# Designing a minibinder for a molybdenum ABC transporter ATP-binding protein

The target is the ATP-binding protein of a molybdenum ABC transporter from Beijerinckiaceae, or possibly one domain of it.

Target sequence: MSGENRPDIKTLASLVFEDGERANFIVEAFVAELSAEGYRLGGVIQLTEAAQSCDCRDTELRNVETGQTFSILQDLGRQSQSCRVDPGAIARAAGEIAGALERSPDLLFINRFGKLEIEGKGLYAEIGAAAMAGVPTLVCVPMRFLGAWRNFTMGLDEELPCSAEALRRWWSAFAVGGAVATIRAGAAS

The site spans helical target residues from Y124 to A133, the stretch from N151 to L156, and an edge near the N-terminus that includes D8 and T11. The binder is a 63-residue miniprotein that faces the site mainly with helix 3, helix 5 and the loop leading into helix 5.

Starting binder: SRLRRRLRSPRGRRLDRRFMRHFRRVLRREGSFRRVFADRNNIFAQVIARAFGISIEDLADLA

This is the structural model for those sequences.
């Protein structure tokens, strides 16, 4: 049957979603819960708030370490449906994620695997850097890009359904496996 | 192969152990480095090439 003789604990998880507003809400709550529990968090998440102001959904990012927010959309001065991703905002997100990795957080958040990442752009390099460092990482993956995500990860990740329960179960099992304690001790041990 | 030798070197041993365990599982499933790296757009190719400071194309040549 299986050739495995020991448990495999995957440090990379994907939250696979169809509804971006629901995904953002669930992740925001998870960040708040883990922060209240004293975990050191890093990286960038998407917020639900800005979807009402433009037909582009999920328009603001938050650095979970600093609480600072910034828009990912360019103001083109056109019709409201002319929202476009700001390359500068994507570069900022990448830099903040890379900086967070250097501080060895207990959990790193990468806001999306999307069309840019499929093309090897956007946050593509940061996902690889997190995996290389072995830092526990959560990436939000739209269902429509799941095939491309699977080609990219080749099974390296734990795929999670979009629910608070799945996130908590993954985190709890991961923490019991000792990975979180190892990360906290790595800076001092 | 030349890649296998590099992965056992001190530089290769700095790669995360859990990452390498999963890579070895994928390698056994696929049967060869060539099959694993057939699509250059995968996380193992990216990470391993970066770890050795080489391009993905150079990585394919080592396999």
């Amino acid at each position: 049957m299986s050739g495995e003789n020991r448990p495999d604990i995957k440090t990379l998880a994907s939250l696979v979603f169809e509804d971006g507003e629901r995904a953002n809400f669930i992740v925001e709550a998870f960040v708040a819960e883990l922060s209240a529990e004293g975990y050191r968090l890093g990286g960038v998440i998407q917020l639900t708030e800005a979807a009402q102001s433009c037909d582009c959904r999920d328009t603001e990012l938050r650095n979970v370490e600093t609480g600072q927010t910034f828009s990912i959309l360019q103001d083109l001065g056109r019709q409201s449906q002319s929202c476009r991703v700001d390359p500068g905002a994507i570069a900022r997100a990448a830099g903040e994620i890379a900086g967070a990795l250097e501080r060895s957080p207990d959990l790193l958040f990468i806001n999306r695997f999307g069309k840019l990442e499929i093309e090897g752009k956007g946050l593509y390099a940061e996902i690889g850097a997190a995996a290389m460092a072995g830092v526990p990482t959560l990436v939000c993956v739209p269902m429509r890009f799941l095939g491309a995500w699977r080609n990219f990860t080749m099974g390296l990740d734990e795929e999670l359904p979009c629910s608070a329960e799945a996130l908590r179960r993954w985190w709890s099992a991961f923490a019991v496996g000792g990975a979180v304690a190892t990360i906290r001790a790595g800076a001092a041990s | 192969s030349r890649l296998r030798r590099r992965l056992r070197s001190p530089r290769g041993r700095r790669l995360d152990r859990r990452f390498m365990r999963h890579f070895r599982r994928v390698l056994r499933r696929e049967g060869s480095f060539r099959r694993v790296f057939a699509d250059r757009n995968n996380i193992f190719a990216q990470v391993i090439a970066r770890a050795f400071g080489i391009s993905i194309e150079d990585l394919a040549d080592l396999a």

All structures and binding effects here are computed, so however plausible they look, none has been measured. Every mutation is in the binder, and each mutant is compared with the parent sequence, meaning the best design up to that point.

## The contact faces of helices 3 and 5

The first mutant combines R18->M and V47->A, and is predicted to bind the target far more loosely. In the parent, R18 grazes target I9, T11 and F174, while V47 rests against target G128 and M132. The mutant has no reliable modelled placement. Removing a charge from helix 3 or leaving a gap under helix 5 could each be responsible.

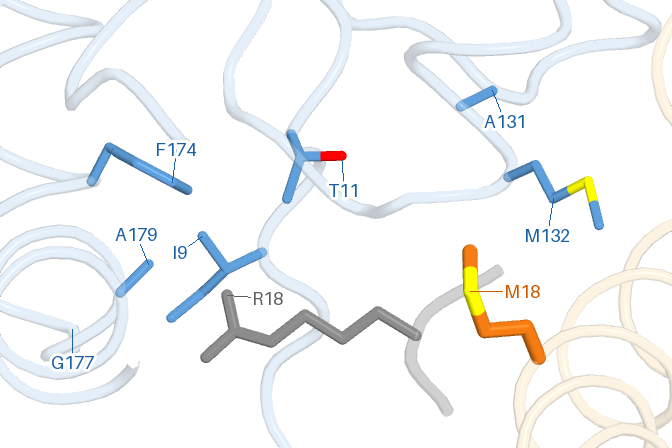
R18->M overlaid on the parent's pose near target I9, T11 and F174, with the old side chain in gray, the new one in orange and target residues in blue. Dashes in these pictures mark polar contacts in a single prediction; the text counts only contacts that most of the models share.

The binder with F19->Y and V47->I should bind less avidly than the parent sequence. F19 lies against target L156, and tyrosine adds a hydroxyl to that nonpolar contact. Isoleucine adds a carbon where V47 meets target G128 and M132. Both changes are conservative, yet the docking becomes uncertain, which hints that at least one position has little room for adjustment.

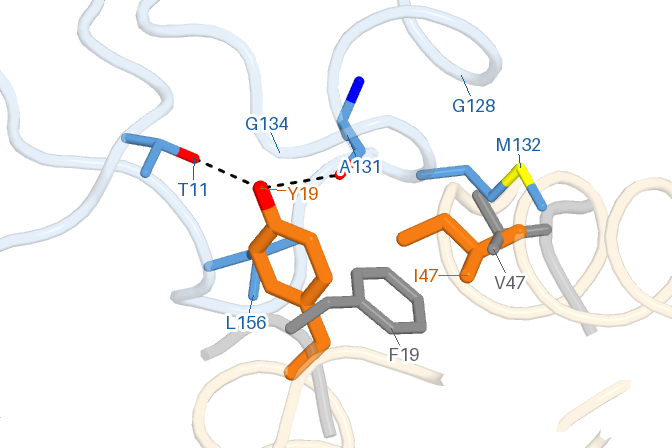
V47->I and F19->Y with target G128, A131, M132 and L156.

The short version for V26->G with R50->L: likely much worse binding. V26 covers target M154, and R50 hydrogen-bonds to the backbone of target A125 while lying across A129 and M132. Glycine gives up the side chain and tends to weaken a helix, and leucine cannot make arginine's hydrogen bond. No dependable complex emerges, and the blame cannot be divided.

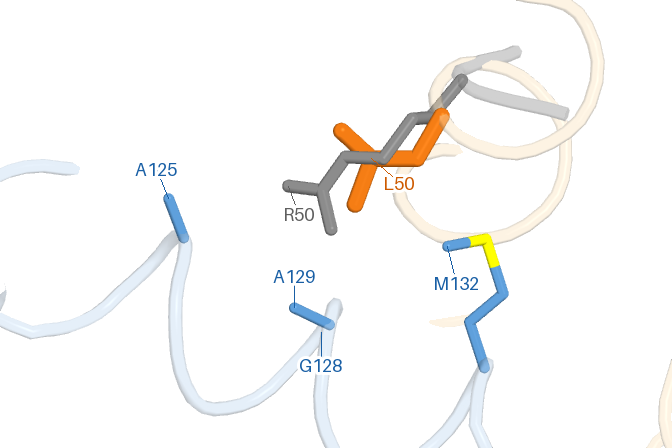
R50->L beside target A125, G128, A129 and M132.

With I43->F and R50->L, predicted binding is far looser. I43 nestles among target G128, A131, F152, T153 and L156, and its backbone hydrogen-bonds to that of F152. A rigid ring may not fit this enclosed spot, though the mutant also lacks the R50 side chain that reaches target A125. Its position on the target is unresolved.

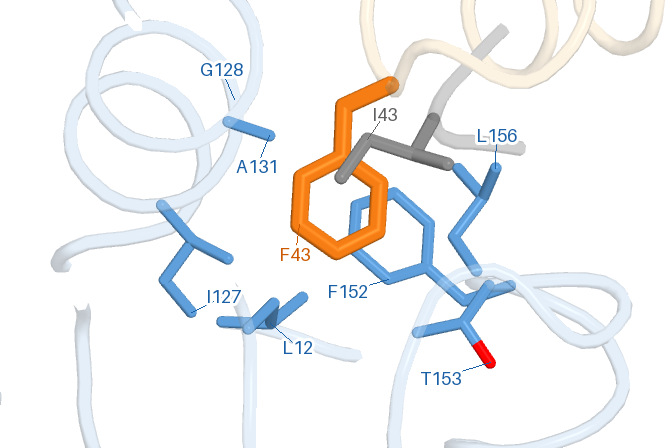
I43->F among target G128, A131, F152, T153 and L156.

The binder with V26->A alone is expected to bind less avidly than the parent sequence. Alanine only brushes target M154, where valine makes solid contact. Binder R29 picks up a hydrogen bond to the M154 backbone, but this apparently does not repay the lost hydrophobic cover. The starting design remains the parent.

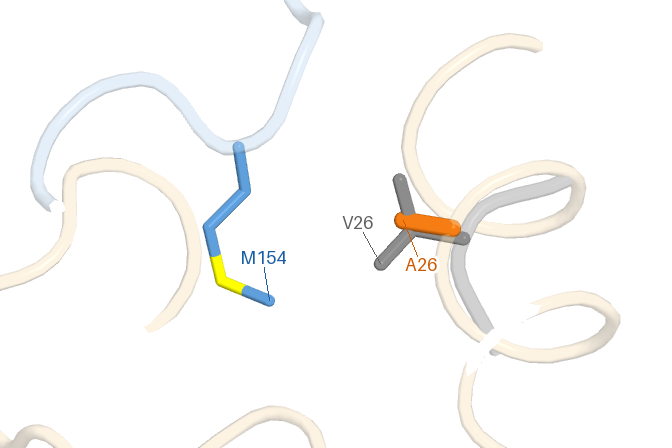
V26->A next to target M154.

## The loop and helix facing target Y124 and F152

For N41->R with Q46->L, the short version is likely better binding. N41 hydrogen-bonds to target Y124 and the backbone of I118. R41 instead lies along target E119 and Y124 and bonds to Y124 through its own backbone. L46 gives up glutamine's hydrogen bond to the target G128 backbone and settles against Y124, G128 and F152.

Leucine plausibly suits this aromatic patch, and arginine's long side chain can stretch along it, but neither mutation is tested alone. The predicted gain comes despite the loss of the salt bridge from binder R25 to target D8 and of the contact between binder I43 and target G128. Both mutations enter the parent sequence.

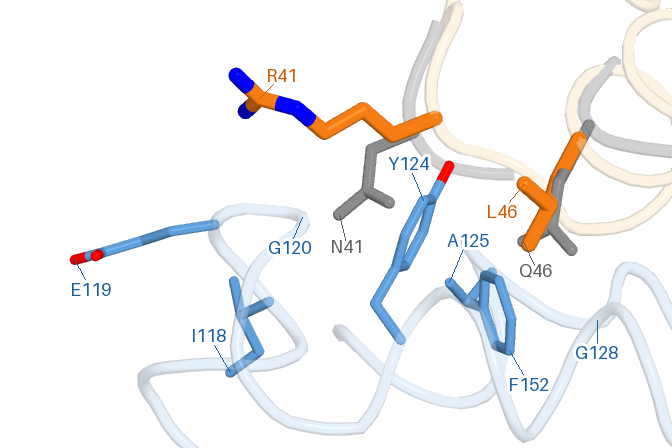
Q46->L and N41->R with target I118, E119, Y124, G128 and F152.

R18->H with I43->W is predicted to leave the binder far more loosely attached. R18 skims target R6, I9 and T11, and histidine is shorter and mostly uncharged. Tryptophan is much bulkier than the isoleucine that sits among target A131, F152, T153 and L156. Crowding there is a reasonable guess, but the mutant yields no trustworthy pose to confirm it.

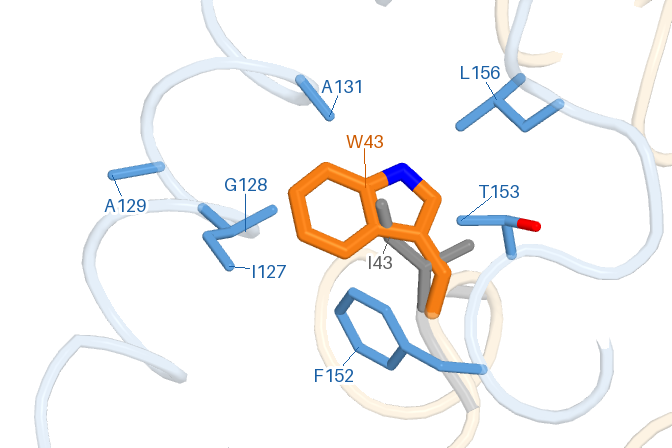
I43->W overlaid on the parent's pose, with target A131, F152, T153 and L156.

The binder carrying I43->G and F44->Q should bind far less avidly than the parent sequence. Glycine empties the space that I43 fills, and glutamine puts a polar amide where F44 meets target M154 and L156. Together they strip much of the hydrophobic surface from the start of helix 5, which may be why no convincing complex forms in the model.

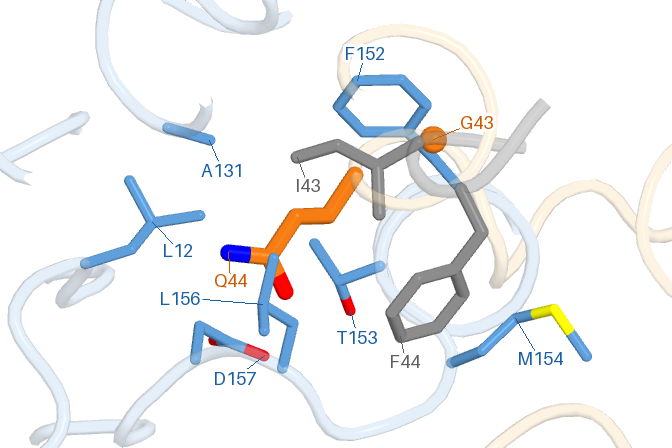
I43->G and F44->Q overlaid on the parent's pose, with target A131, F152, M154 and L156.

In short, R41->S with I43->M likely means much worse binding. S41 has no lasting contact with the target, whereas R41 engages E119 and Y124. M43 keeps the backbone bond to target F152 and still touches T153 and L156, but trades A131 for L12.

Binder R25 regains its salt bridge to target D8, while binder V26, L46 and R50 lose their contacts with target M154, G128 and M132, respectively. Such scattered losses suggest that the whole binder shifts in its seat.

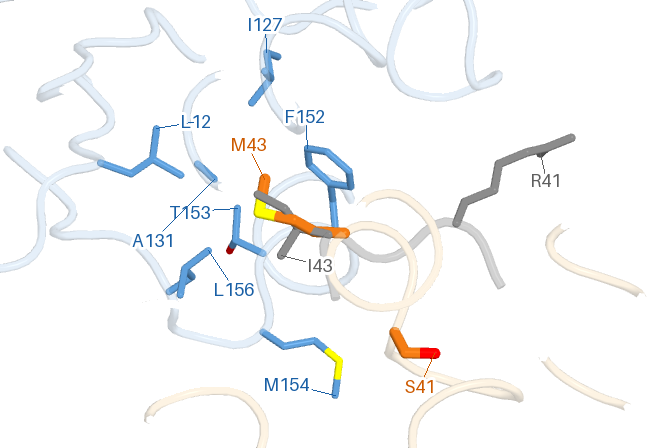
I43->M and R41->S with target L12, A131, F152, T153 and L156.

On its own, I43->F is predicted to loosen binding greatly, and the binder no longer has a well-defined position. With no second mutation involved, the loss belongs to position 43. Phenylalanine is amply hydrophobic, so the likely problem is shape: its flat ring seems a poor match for the recess among target A131, F152, T153 and L156.

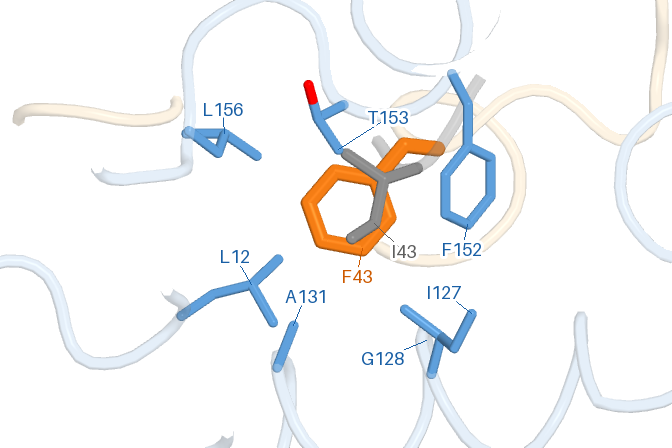
I43->F with target I127, A131, F152, T153 and L156.

## Around target M154 and L156, and the rim of the site

The mutant with R29->F and F44->W should bind far less avidly than the parent sequence. R29 only just reaches target M154, while F44 leans on M154 and L156. Two larger ring systems now have to fit near the same methionine. They may overcrowd it, although the docking is too uncertain to show which, if either, clashes.

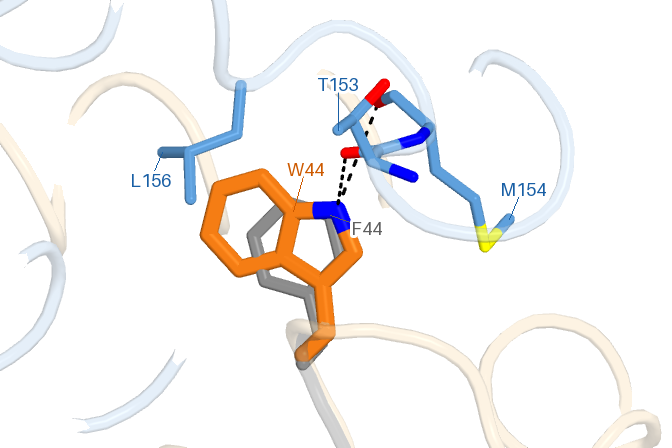
F44->W beside target T153, M154 and L156.

The short version for F44->M: likely better binding. Methionine touches target M154 and L156 just as phenylalanine does, so the contacts alone do not explain the gain. A slimmer, flexible side chain that stays nonpolar may adapt better to this surface. That would also fit the poor showing of the mutants with polar glutamine or bulky tryptophan here. M44 is carried forward.

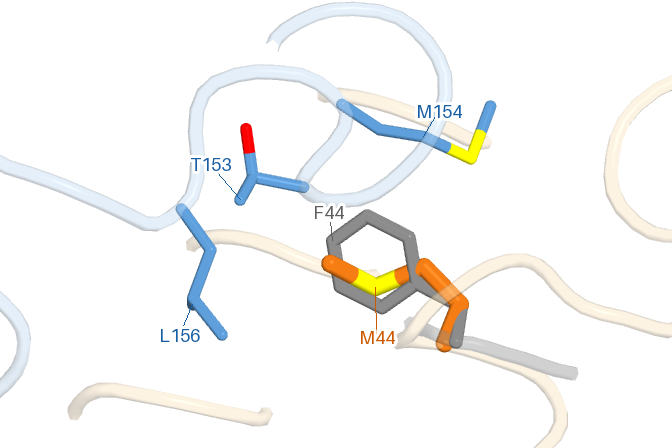
F44->M beside target T153, M154 and L156.

With R18->I, the binder is predicted to hold the target far more loosely, and no credible pose remains. In this parent, R18 lies against target T11, a modest contact for so large an effect. Arginine's reach and positive charge may matter near the acidic target D8. The methionine and histidine tried earlier also fall short in both respects.

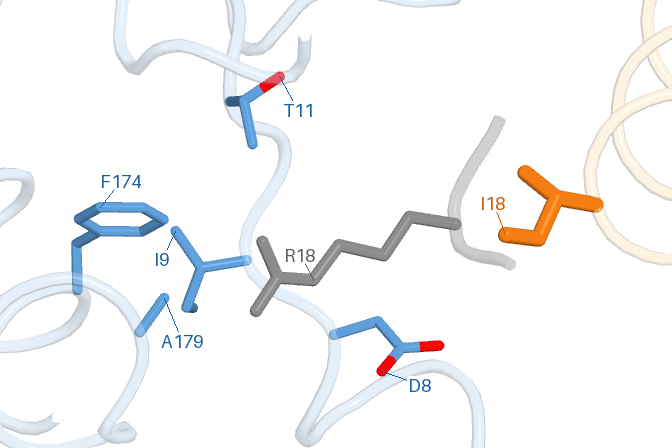
R18->I overlaid on the parent's pose, with target D8, I9, T11 and F174.

The binder with I43->A is expected to bind far less avidly than the parent sequence. Alanine could still make the backbone bond to target F152, but it would leave most of the space beside A131, T153 and L156 unfilled. The modelled complex becomes unreliable. Since both shrinking and enlarging this side chain do harm, the site appears to want isoleucine's particular size and branching.

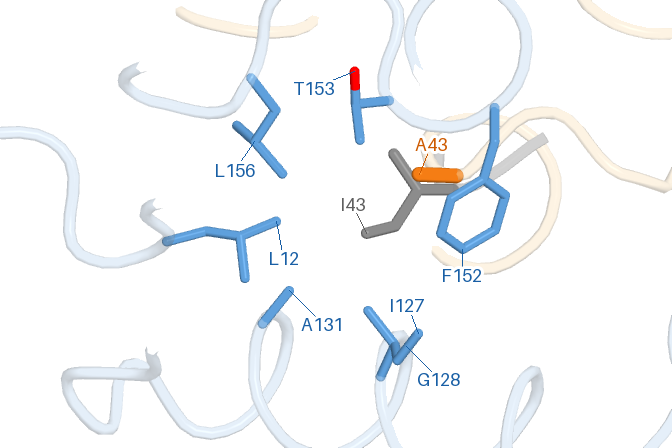
I43->A overlaid on the parent's pose, with target A131, F152, T153 and L156.

For R41->I with A51->W, the forecast is much worse binding. R41 lies against target Y124 and bonds to it through the backbone, an arrangement that a short, branched residue might disturb. A51 sits at the fringe of target M132, where tryptophan may find too little room. Without a settled pose, the two effects cannot be told apart.

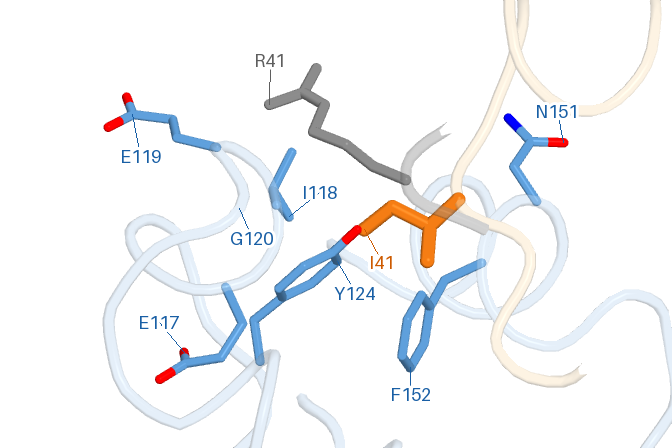
R41->I overlaid on the parent's pose, with target I118, E119, Y124 and F152.

## The binder's outer surface and the target M132 edge

The mutant with R24->Y and D61->A is predicted to bind the target more tightly. Neither position, in helix 3 and helix 6 respectively, makes sustained contact with the target before or after, so the interface offers no explanation. An effect on the binder's own fold is possible, as alanine favors a helix more than aspartate does. The two mutations join the parent sequence together.

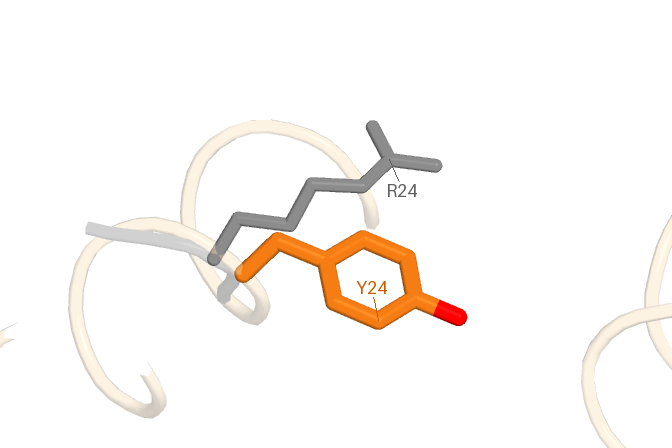
R24->Y, with no target residue near enough to be drawn.

The binder with L15->I should bind more avidly than the parent sequence. L15, in the loop before helix 3, makes only glancing contact with target M132, whereas I15 sits firmly against it. Neighboring binder D16 also gains a backbone-to-backbone hydrogen bond with M132. Moving the branch point nearer the main chain may help the loop adopt a shape that suits this edge. I15 is kept.

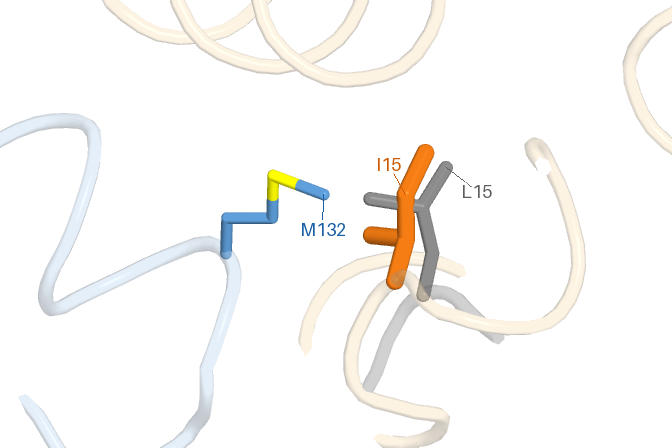
L15->I next to target M132.

The short version for F19->D: likely much worse binding. F19 covers target A131 and L156, and aspartate replaces its ring with a small charged group that has no obvious partner there. The binder's placement can no longer be trusted. Along with the earlier tyrosine-containing mutant, this suggests that the patch prefers a wholly nonpolar side chain.

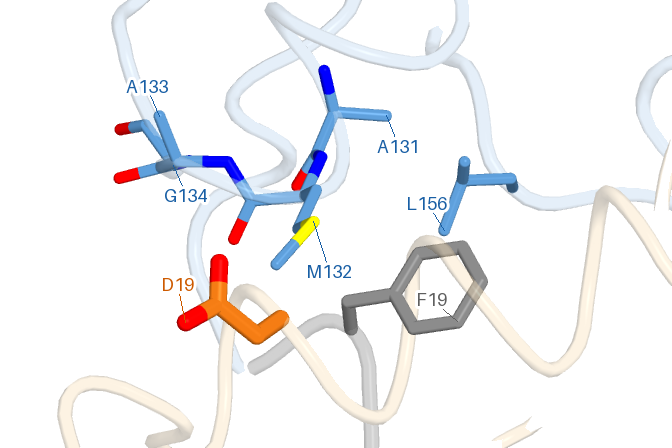
F19->D overlaid on the parent's pose, with target A131, M132, G134 and L156.

## What the target wants from a binder

The best design overall carries L15->I, R24->Y, N41->R, F44->M, Q46->L and D61->A. It is predicted to bind far better than the starting design, and its interface is modelled with confidence.

Final binder: SRLRRRLRSPRGRRIDRRFMRHFYRVLRREGSFRRVFADRRNIMALVIARAFGISIEDLAALA

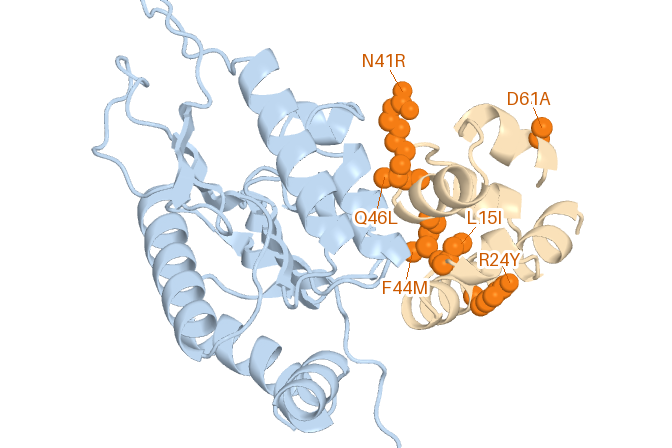
The final complex, with the target in pale blue, the binder in pale orange and side chains that differ from the start as orange spheres.

The predictions favor a closely fitted hydrophobic center. Binder I43 anchors it against target F152, T153 and L156, with a backbone bond to F152. Around it, the favored residues are a flexible methionine at 44 and a valine at 26 against target M154, and a nonpolar ring at 19 over target A131 and L156. Binder I15, V47, R50 and A51 surround target M132. Binder R41 and L46 are favored as a pair at target Y124. The evidence for keeping 47, 50 and 51 comes only from double mutants.

At the rim, the predictions favor arginine at 18, which in the final model touches target D8 and T11 and bonds to the G134 backbone. Binder R21 forms a salt bridge with target D8, and binder H22 bonds to the backbones of target M154 and L156, though neither position is varied.

The clearest things to avoid, by these predictions, are a smaller or aromatic residue at 43, a trimmed side chain at 26, an acidic one at 19 and the loss of arginine at 18. Large rings at 29, 44 and 51 appear only in poorly performing pairs and deserve caution. Matching the shape of this site seems to matter more than adding hydrophobic bulk.